Biochemist: The target is a bacterial HTH-type transcriptional regulator: MPALARPRVGPPPDPASGEAAWDDALAIPELSPRELEIARLVARGYPNKTVAAVLDLSPWTVATYLRRIYMKFGVRCRAAMVRELCRRGLER

The starting design is an 88-residue minibinder: EEEADEEIAELLSQEEAEEFYDLLIERMKHSRILNARAERLDDDEIDQMIDEAFLAVIMRYIQNGGLSMEEIVDAIIERIAERAEDDD

Backbone model:
Amino acid sequence: MPALARPRVGPPPDPASGEAAWDDALAIPELSPRELEIARLVARGYPNKTVAAVLDLSPWTVATYLRRIYMKFGVRCRAAMVRELCRRGLER
Amino acid sequence: EEEADEEIAELLSQEEAEEFYDLLIERMKHSRILNARAERLDDDEIDQMIDEAFLAVIMRYIQNGGLSMEEIVDAIIERIAERAEDDD
Repeated sequence: MPALARPRVGPPPDPASGEAAWDDALAIPELSPRELEIARLVARGYPNKTVAAVLDLSPWTVATYLRRIYMKFGVRCRAAMVRELCRRGLER
Repeated sequence: EEEADEEIAELLSQEEAEEFYDLLIERMKHSRILNARAERLDDDEIDQMIDEAFLAVIMRYIQNGGLSMEEIVDAIIERIAERAEDDD
């Protein structure tokens, strides 16, 4: 877990060398509409149970969607996912 | 350490990982035990139970090999359900 174990603060280094996603130049993986809804609520700071209630899902389902989003973004934690969502301009 | 998700991704092709998450989400929606227990657990407990189930099923897959996608997903759900009942 060394890479992003403690991404906290400051502007992250610009991954200019990390031009498109590794395994997918464009990316996919794009988030499905449901995944995007979940990611946006999480980016606003809502806990998973609140996201679940808003979207009429169980908290188990929300947690599992988040793991799928992490895999698609190539990130390992909630904060990194939010940072990547913002970097892509998707947080609105 | 959250390496269980990485182990699943390494064991499955990209297409298989997509199918794995789709099936897992579908099974969670239909699990009465998980849905009945969700209100009693906080977000961290839910995440921990999923991590532990992923790890347990990965260990079983490594030891036996040849588990089908449905067997993997059903084992994860069963493992989580067992842990949710223990919290009573």

How does it sit?

Structural biologist: Binder residues M28, L34, L41, I46, M49, I50 and I80 surround target W60. Binder Y21, L24 and I25 lie along the target helix running through T64 to M71, while acidic side chains pair with target R67 and R68. All structures and outcomes here are computed, without experimental confirmation.

Biochemist: Would you expect D5Y/D42E/D43A/I50Q to loosen the binder's hold?

Structural biologist: Yes, the predicted hold loosens greatly, and no reliable pose emerges. The substitutions remove a salt bridge partner for target R67, an aspartate bonded to the target backbone, and an isoleucine against target W60. Any of these could matter.

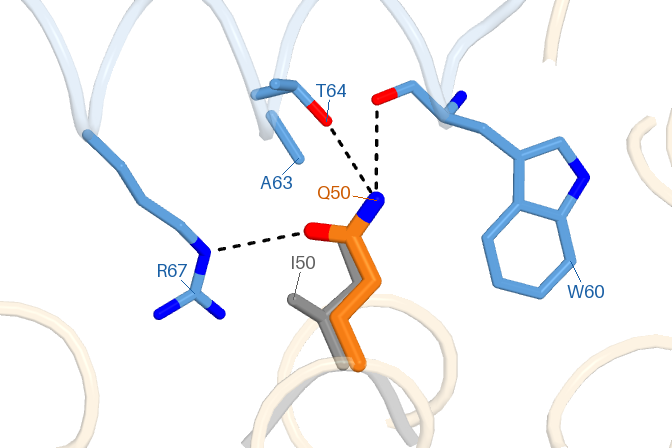
I50Q, with the old side chain gray, the new one orange, and target W60, A63, T64 and R67 blue. Dashes in these pictures mark polar contacts in a single prediction; the description keeps to bonds found in a majority of the models.

Biochemist: If L41N/I50P were the only difference, would binding remain the same?

Structural biologist: No, predicted binding falls sharply, with no dependable placement. Both original side chains touch target W60. Asparagine is probably too polar there, and proline may disrupt binder helix 4.

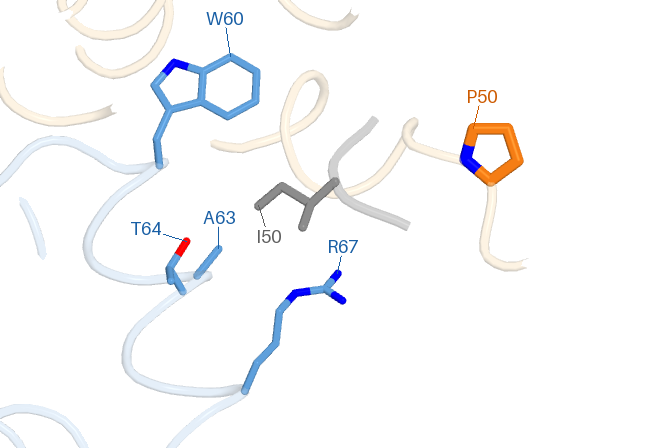
I50P laid onto the earlier pose, beside target W60 and R67.

Biochemist: Is D22Q/A38F/D43L/M49L a favourable change?

Structural biologist: No, it is predicted to be very unfavourable, leaving the pose uncertain. Binder D22 normally pairs with target R68, and binder D43 bonds to the backbone of target N48 and K49. Losing those acids may contribute.

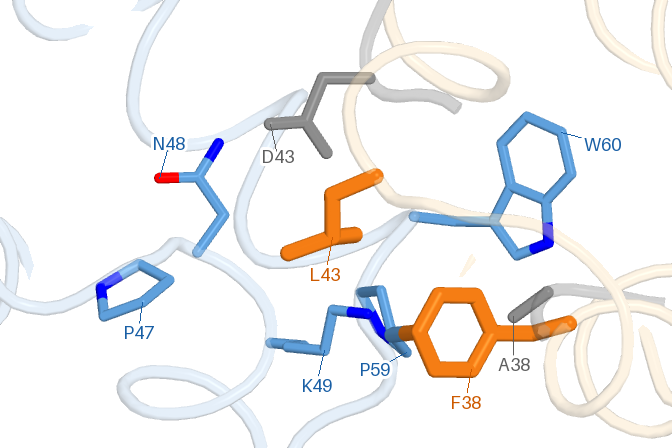
D43L and A38F near target N48, K49 and P59.

Biochemist: Is E6D/A17S/E18Q/E39D a poorer binder than the start?

Structural biologist: No, it is modelled as about equivalent. Binder D6 gains a salt bridge to target R76, while binder Y21 loses contact with target T64. The start remains the baseline.

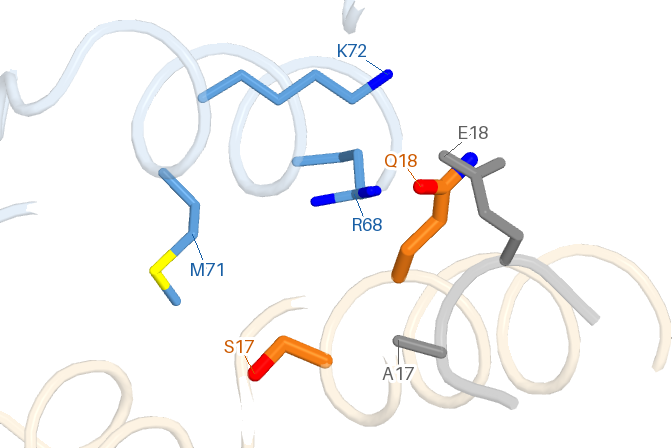
E18Q and A17S near target R68, M71 and K72.

Biochemist: Does E15R/I25L impair binding?

Structural biologist: No, it improves predicted binding and becomes the baseline. The leucine keeps isoleucine's contacts with target T64 and Y65 and also reaches T61. The arginine makes no lasting contact, so better packing is plausible, though this trial isolates neither substitution.

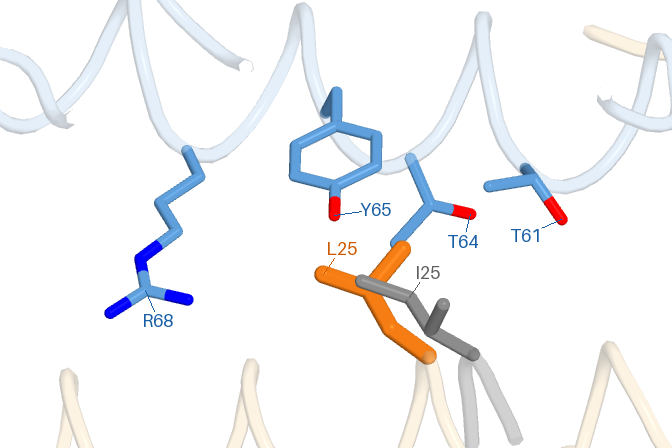
I25L beside target T61, T64 and Y65.

Biochemist: Would you expect D5A/E6D/M28Q/I50H to loosen the hold?

Structural biologist: Yes, the computed hold is much looser. The alanine cannot form a salt bridge with target R67, although the aspartate forms one with target R76. Glutamine and histidine both hydrogen-bond to target T64, but histidine loses isoleucine's contact with target W60. Polar bonds may be poor compensation for hydrophobic packing here.

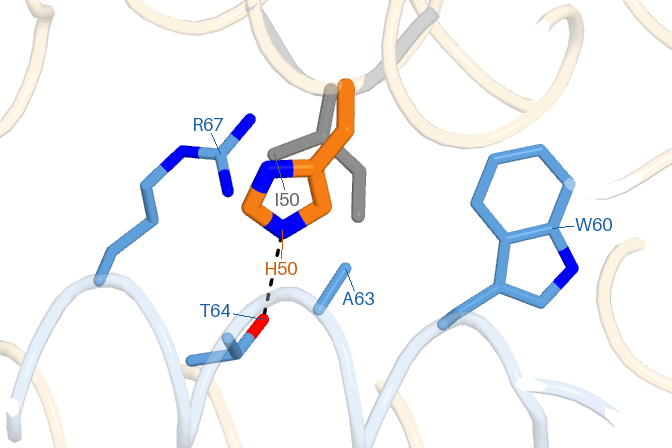
I50H near target W60, T64 and R67, with the old binder laid onto the new pose.

Biochemist: With only E2G/E6H/Q14E/M28L changed, would binding remain the same?

Structural biologist: No, it is predicted to increase, and these substitutions carry forward. Target R76 trades a salt bridge with binder E2 for a hydrogen bond and packing with binder H6. Leucine preserves methionine's contacts with target W60 and T64, and binder N35 gains a hydrogen bond to target S58. No single substitution can take the credit.

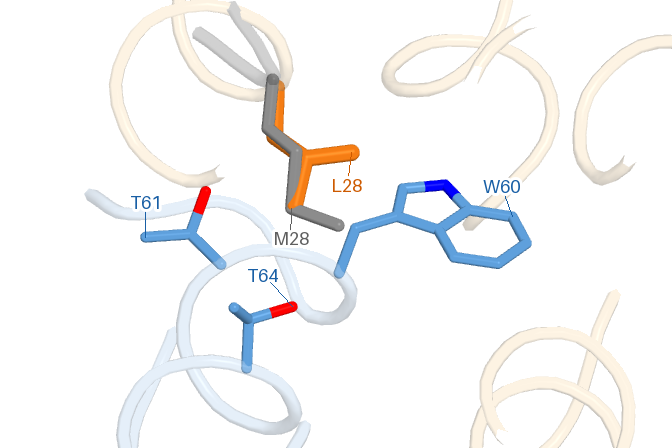
M28L beside target W60, T61 and T64.

Biochemist: Could you say whether E14R/Y21E/A38Q/D47N is favourable?

Structural biologist: It is strongly unfavourable in the prediction. The tyrosine lies across target T64, R67, R68 and M71, whereas glutamate offers only a salt bridge to R68. Binder position 47 also gives up its salt bridge to target R67 for a hydrogen bond to target N48. Both losses probably count.

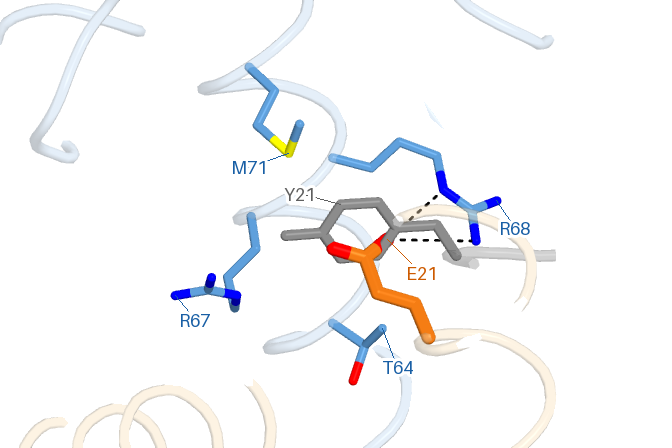
Y21E against target T64, R67, R68 and M71.

Biochemist: Is L28Q/K29G/I50M/I80L a poorer binder than the baseline?

Structural biologist: Yes, it is modelled as far poorer. Binder positions 28, 50 and 80 all still touch target W60, so the contacts explain little. Glutamine bonds to target T64 but may be too polar beside the tryptophan, and glycine may destabilise binder helix 2.

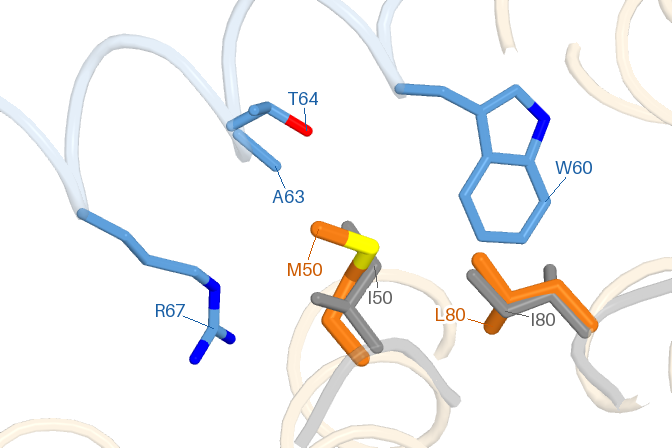
I50M and I80L near target W60, T64 and R67.

Biochemist: Does D5A/E18S impair binding?

Structural biologist: No, predicted binding is left essentially intact, and the baseline stays. The alanine rests against target R67 and Y70, and the serine hydrogen-bonds to target R68. Losses elsewhere, including binder I50's contact with target R67, may offset the gains.

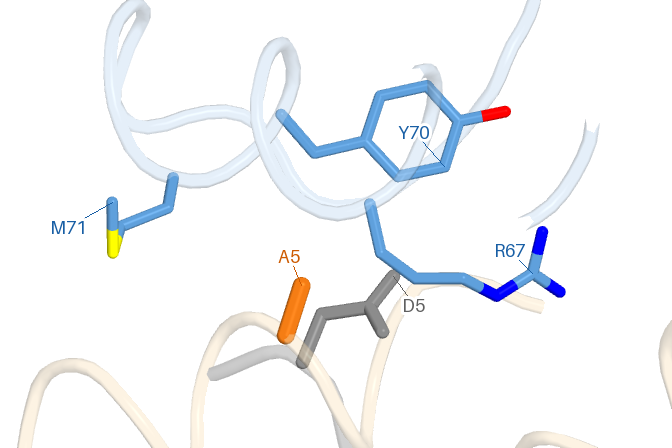
D5A near target R67, Y70 and M71, with the old binder laid onto the new pose.

Biochemist: Would you expect E14A/A38W/I46Q/I50G to loosen the hold?

Structural biologist: Yes, the predicted hold loosens severely, without a trustworthy pose. Both isoleucines normally flank target W60, and neither glutamine nor glycine offers comparable hydrophobic surface. The added tryptophan might also crowd target P59.

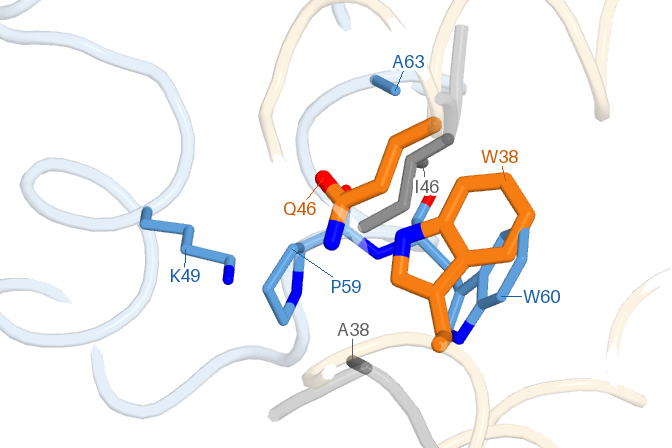
A38W and I46Q laid onto the earlier pose, near target K49, P59 and W60.

Biochemist: If A17V/Y21F/L24K/L25W were the only difference, would binding stay the same?

Structural biologist: No, computed binding drops steeply, and the binder cannot be placed reliably. All the replaced residues face the target helix bearing T64, Y65 and M71. Lysine's charge or tryptophan's bulk could spoil that fit, and the phenylalanine cannot be judged separately.

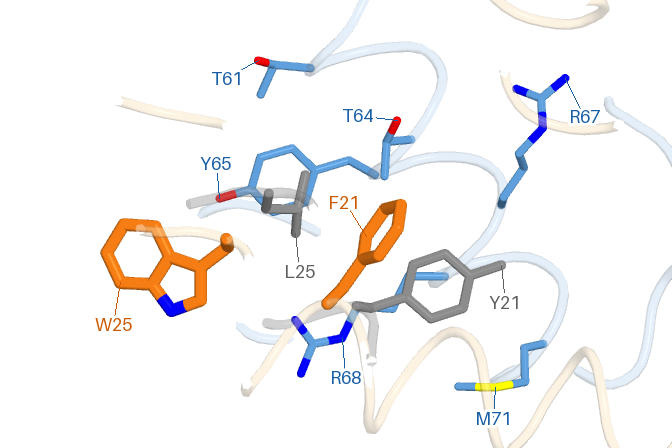
Y21F and L25W laid onto the earlier pose, near target T64, Y65 and M71.

Biochemist: Is E14R/E18D/I46R/A84W favourable for binding?

Structural biologist: No, it is predicted to be highly unfavourable, even though the aspartate pairs with target R68 and the tryptophan reaches target W60. Binder R46 still touches target P59 and W60, but burying its charge may be costly. Hydrogen bonds to target S58 and K49 also disappear elsewhere.

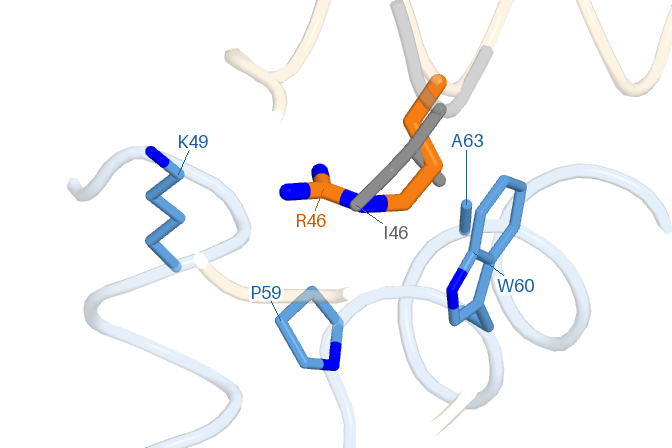
I46R beside target K49, P59 and W60.

Biochemist: Is A9L/E10S/M49I/I80M a poorer binder than the baseline?

Structural biologist: No, it is predicted to bind better and becomes the new baseline. Binder position 9 still meets target M71, and binder positions 49 and 80 still meet target W60, while the serine has no lasting contact. A snugger hydrophobic fit is possible, but the unchanged partners leave the gain unexplained.

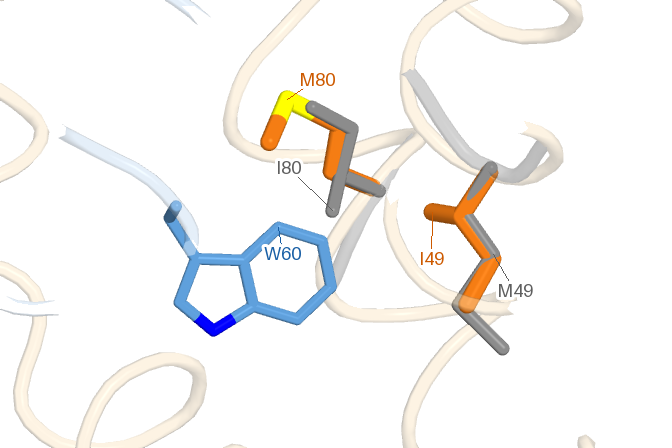
M49I and I80M beside target W60.

Biochemist: Does E3I/L41Y/D43Y/I46W impair binding?

Structural biologist: Yes, predicted binding is impaired. The aromatics at binder positions 41 and 46 still touch target W60, but binder positions 38, 41 and 43 lose their hydrogen bonds around target N48 and K49. The larger rings may obstruct that close approach.

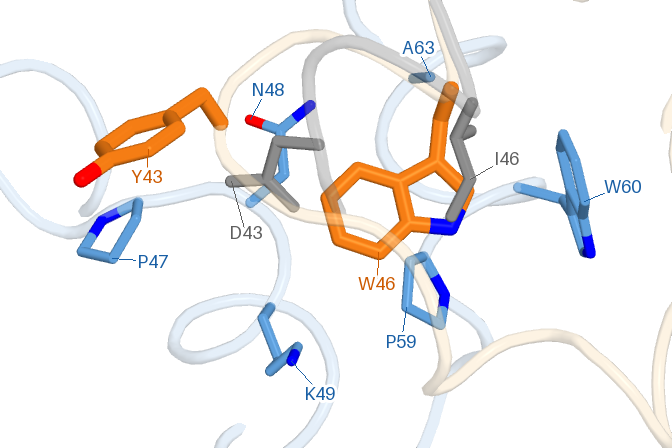
I46W and D43Y near target N48, K49, P59 and W60.

Biochemist: Would you expect L28G/F54L to loosen the hold?

Structural biologist: Yes, the modelled hold is far looser. Glycine loses leucine's packing against target W60 and T64, and binder L54 only grazes target R67, where phenylalanine rests against it. Both smaller residues probably leave gaps.

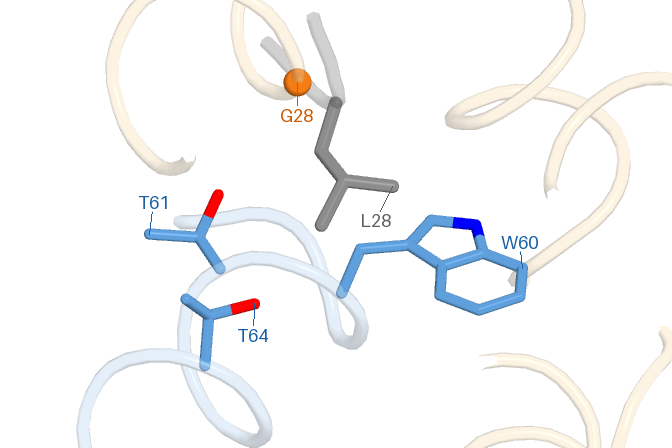
L28G beside target W60, T61 and T64.

Biochemist: With L25R/L41R/I49M/D51E as the only difference, would binding remain the same?

Structural biologist: No, it is predicted to decrease greatly. The arginines keep the leucines' partners, and binder R25 adds a hydrogen bond to target T64. However, binder positions 51 and 22 lose their salt bridges to target R67 and R68 respectively, although binder E14 picks up the latter. Extra positive charge probably suits this basic surface poorly.

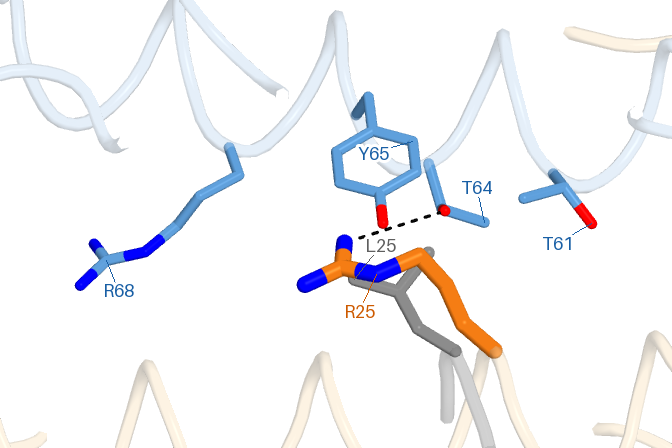
L25R near target T61, T64, Y65 and R68.

Biochemist: Which design is best overall?

Structural biologist: The one combining E15R/I25L, E2G/E6H/Q14E/M28L and A9L/E10S/M49I/I80M. It has a confidently modelled interface and is predicted to bind far better than the start: EGEADHEILSLLSEREAEEFYDLLLERLKHSRILNARAERLDDDEIDQIIDEAFLAVIMRYIQNGGLSMEEIVDAIIERMAERAEDDD

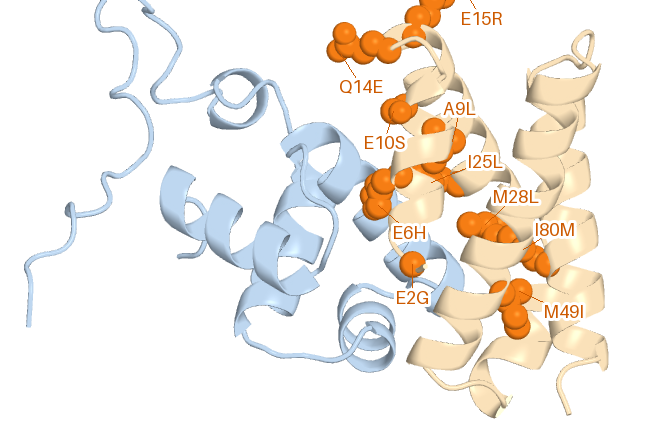
The final complex, with the target pale blue, the binder pale orange, and side chains that differ from the start as orange spheres.

Biochemist: What does this target want from a binder?

Structural biologist: The predictions favour a hydrophobic pocket for target W60, lined by binder L28, L34, L41, I46, I49, I50 and M80. They also favour an aromatic at binder position 21 and leucines at 24 and 25 along the target helix, with binder L9 and A17 against target M71.

Around that core, they favour aspartates: binder D47 and D51 for target R67, binder D22 for target R68, and binder D43 for the backbone of target N48 and K49. Binder positions 5, 6 and 18 appear more tolerant.

The predictions argue against polar or charged residues, glycine and proline in the pocket, and against bulky replacements near target K49. Every trial that replaces binder I50 fares far worse, even with methionine. Because the substitutions always come in groups, each preference for an individual position remains an inference.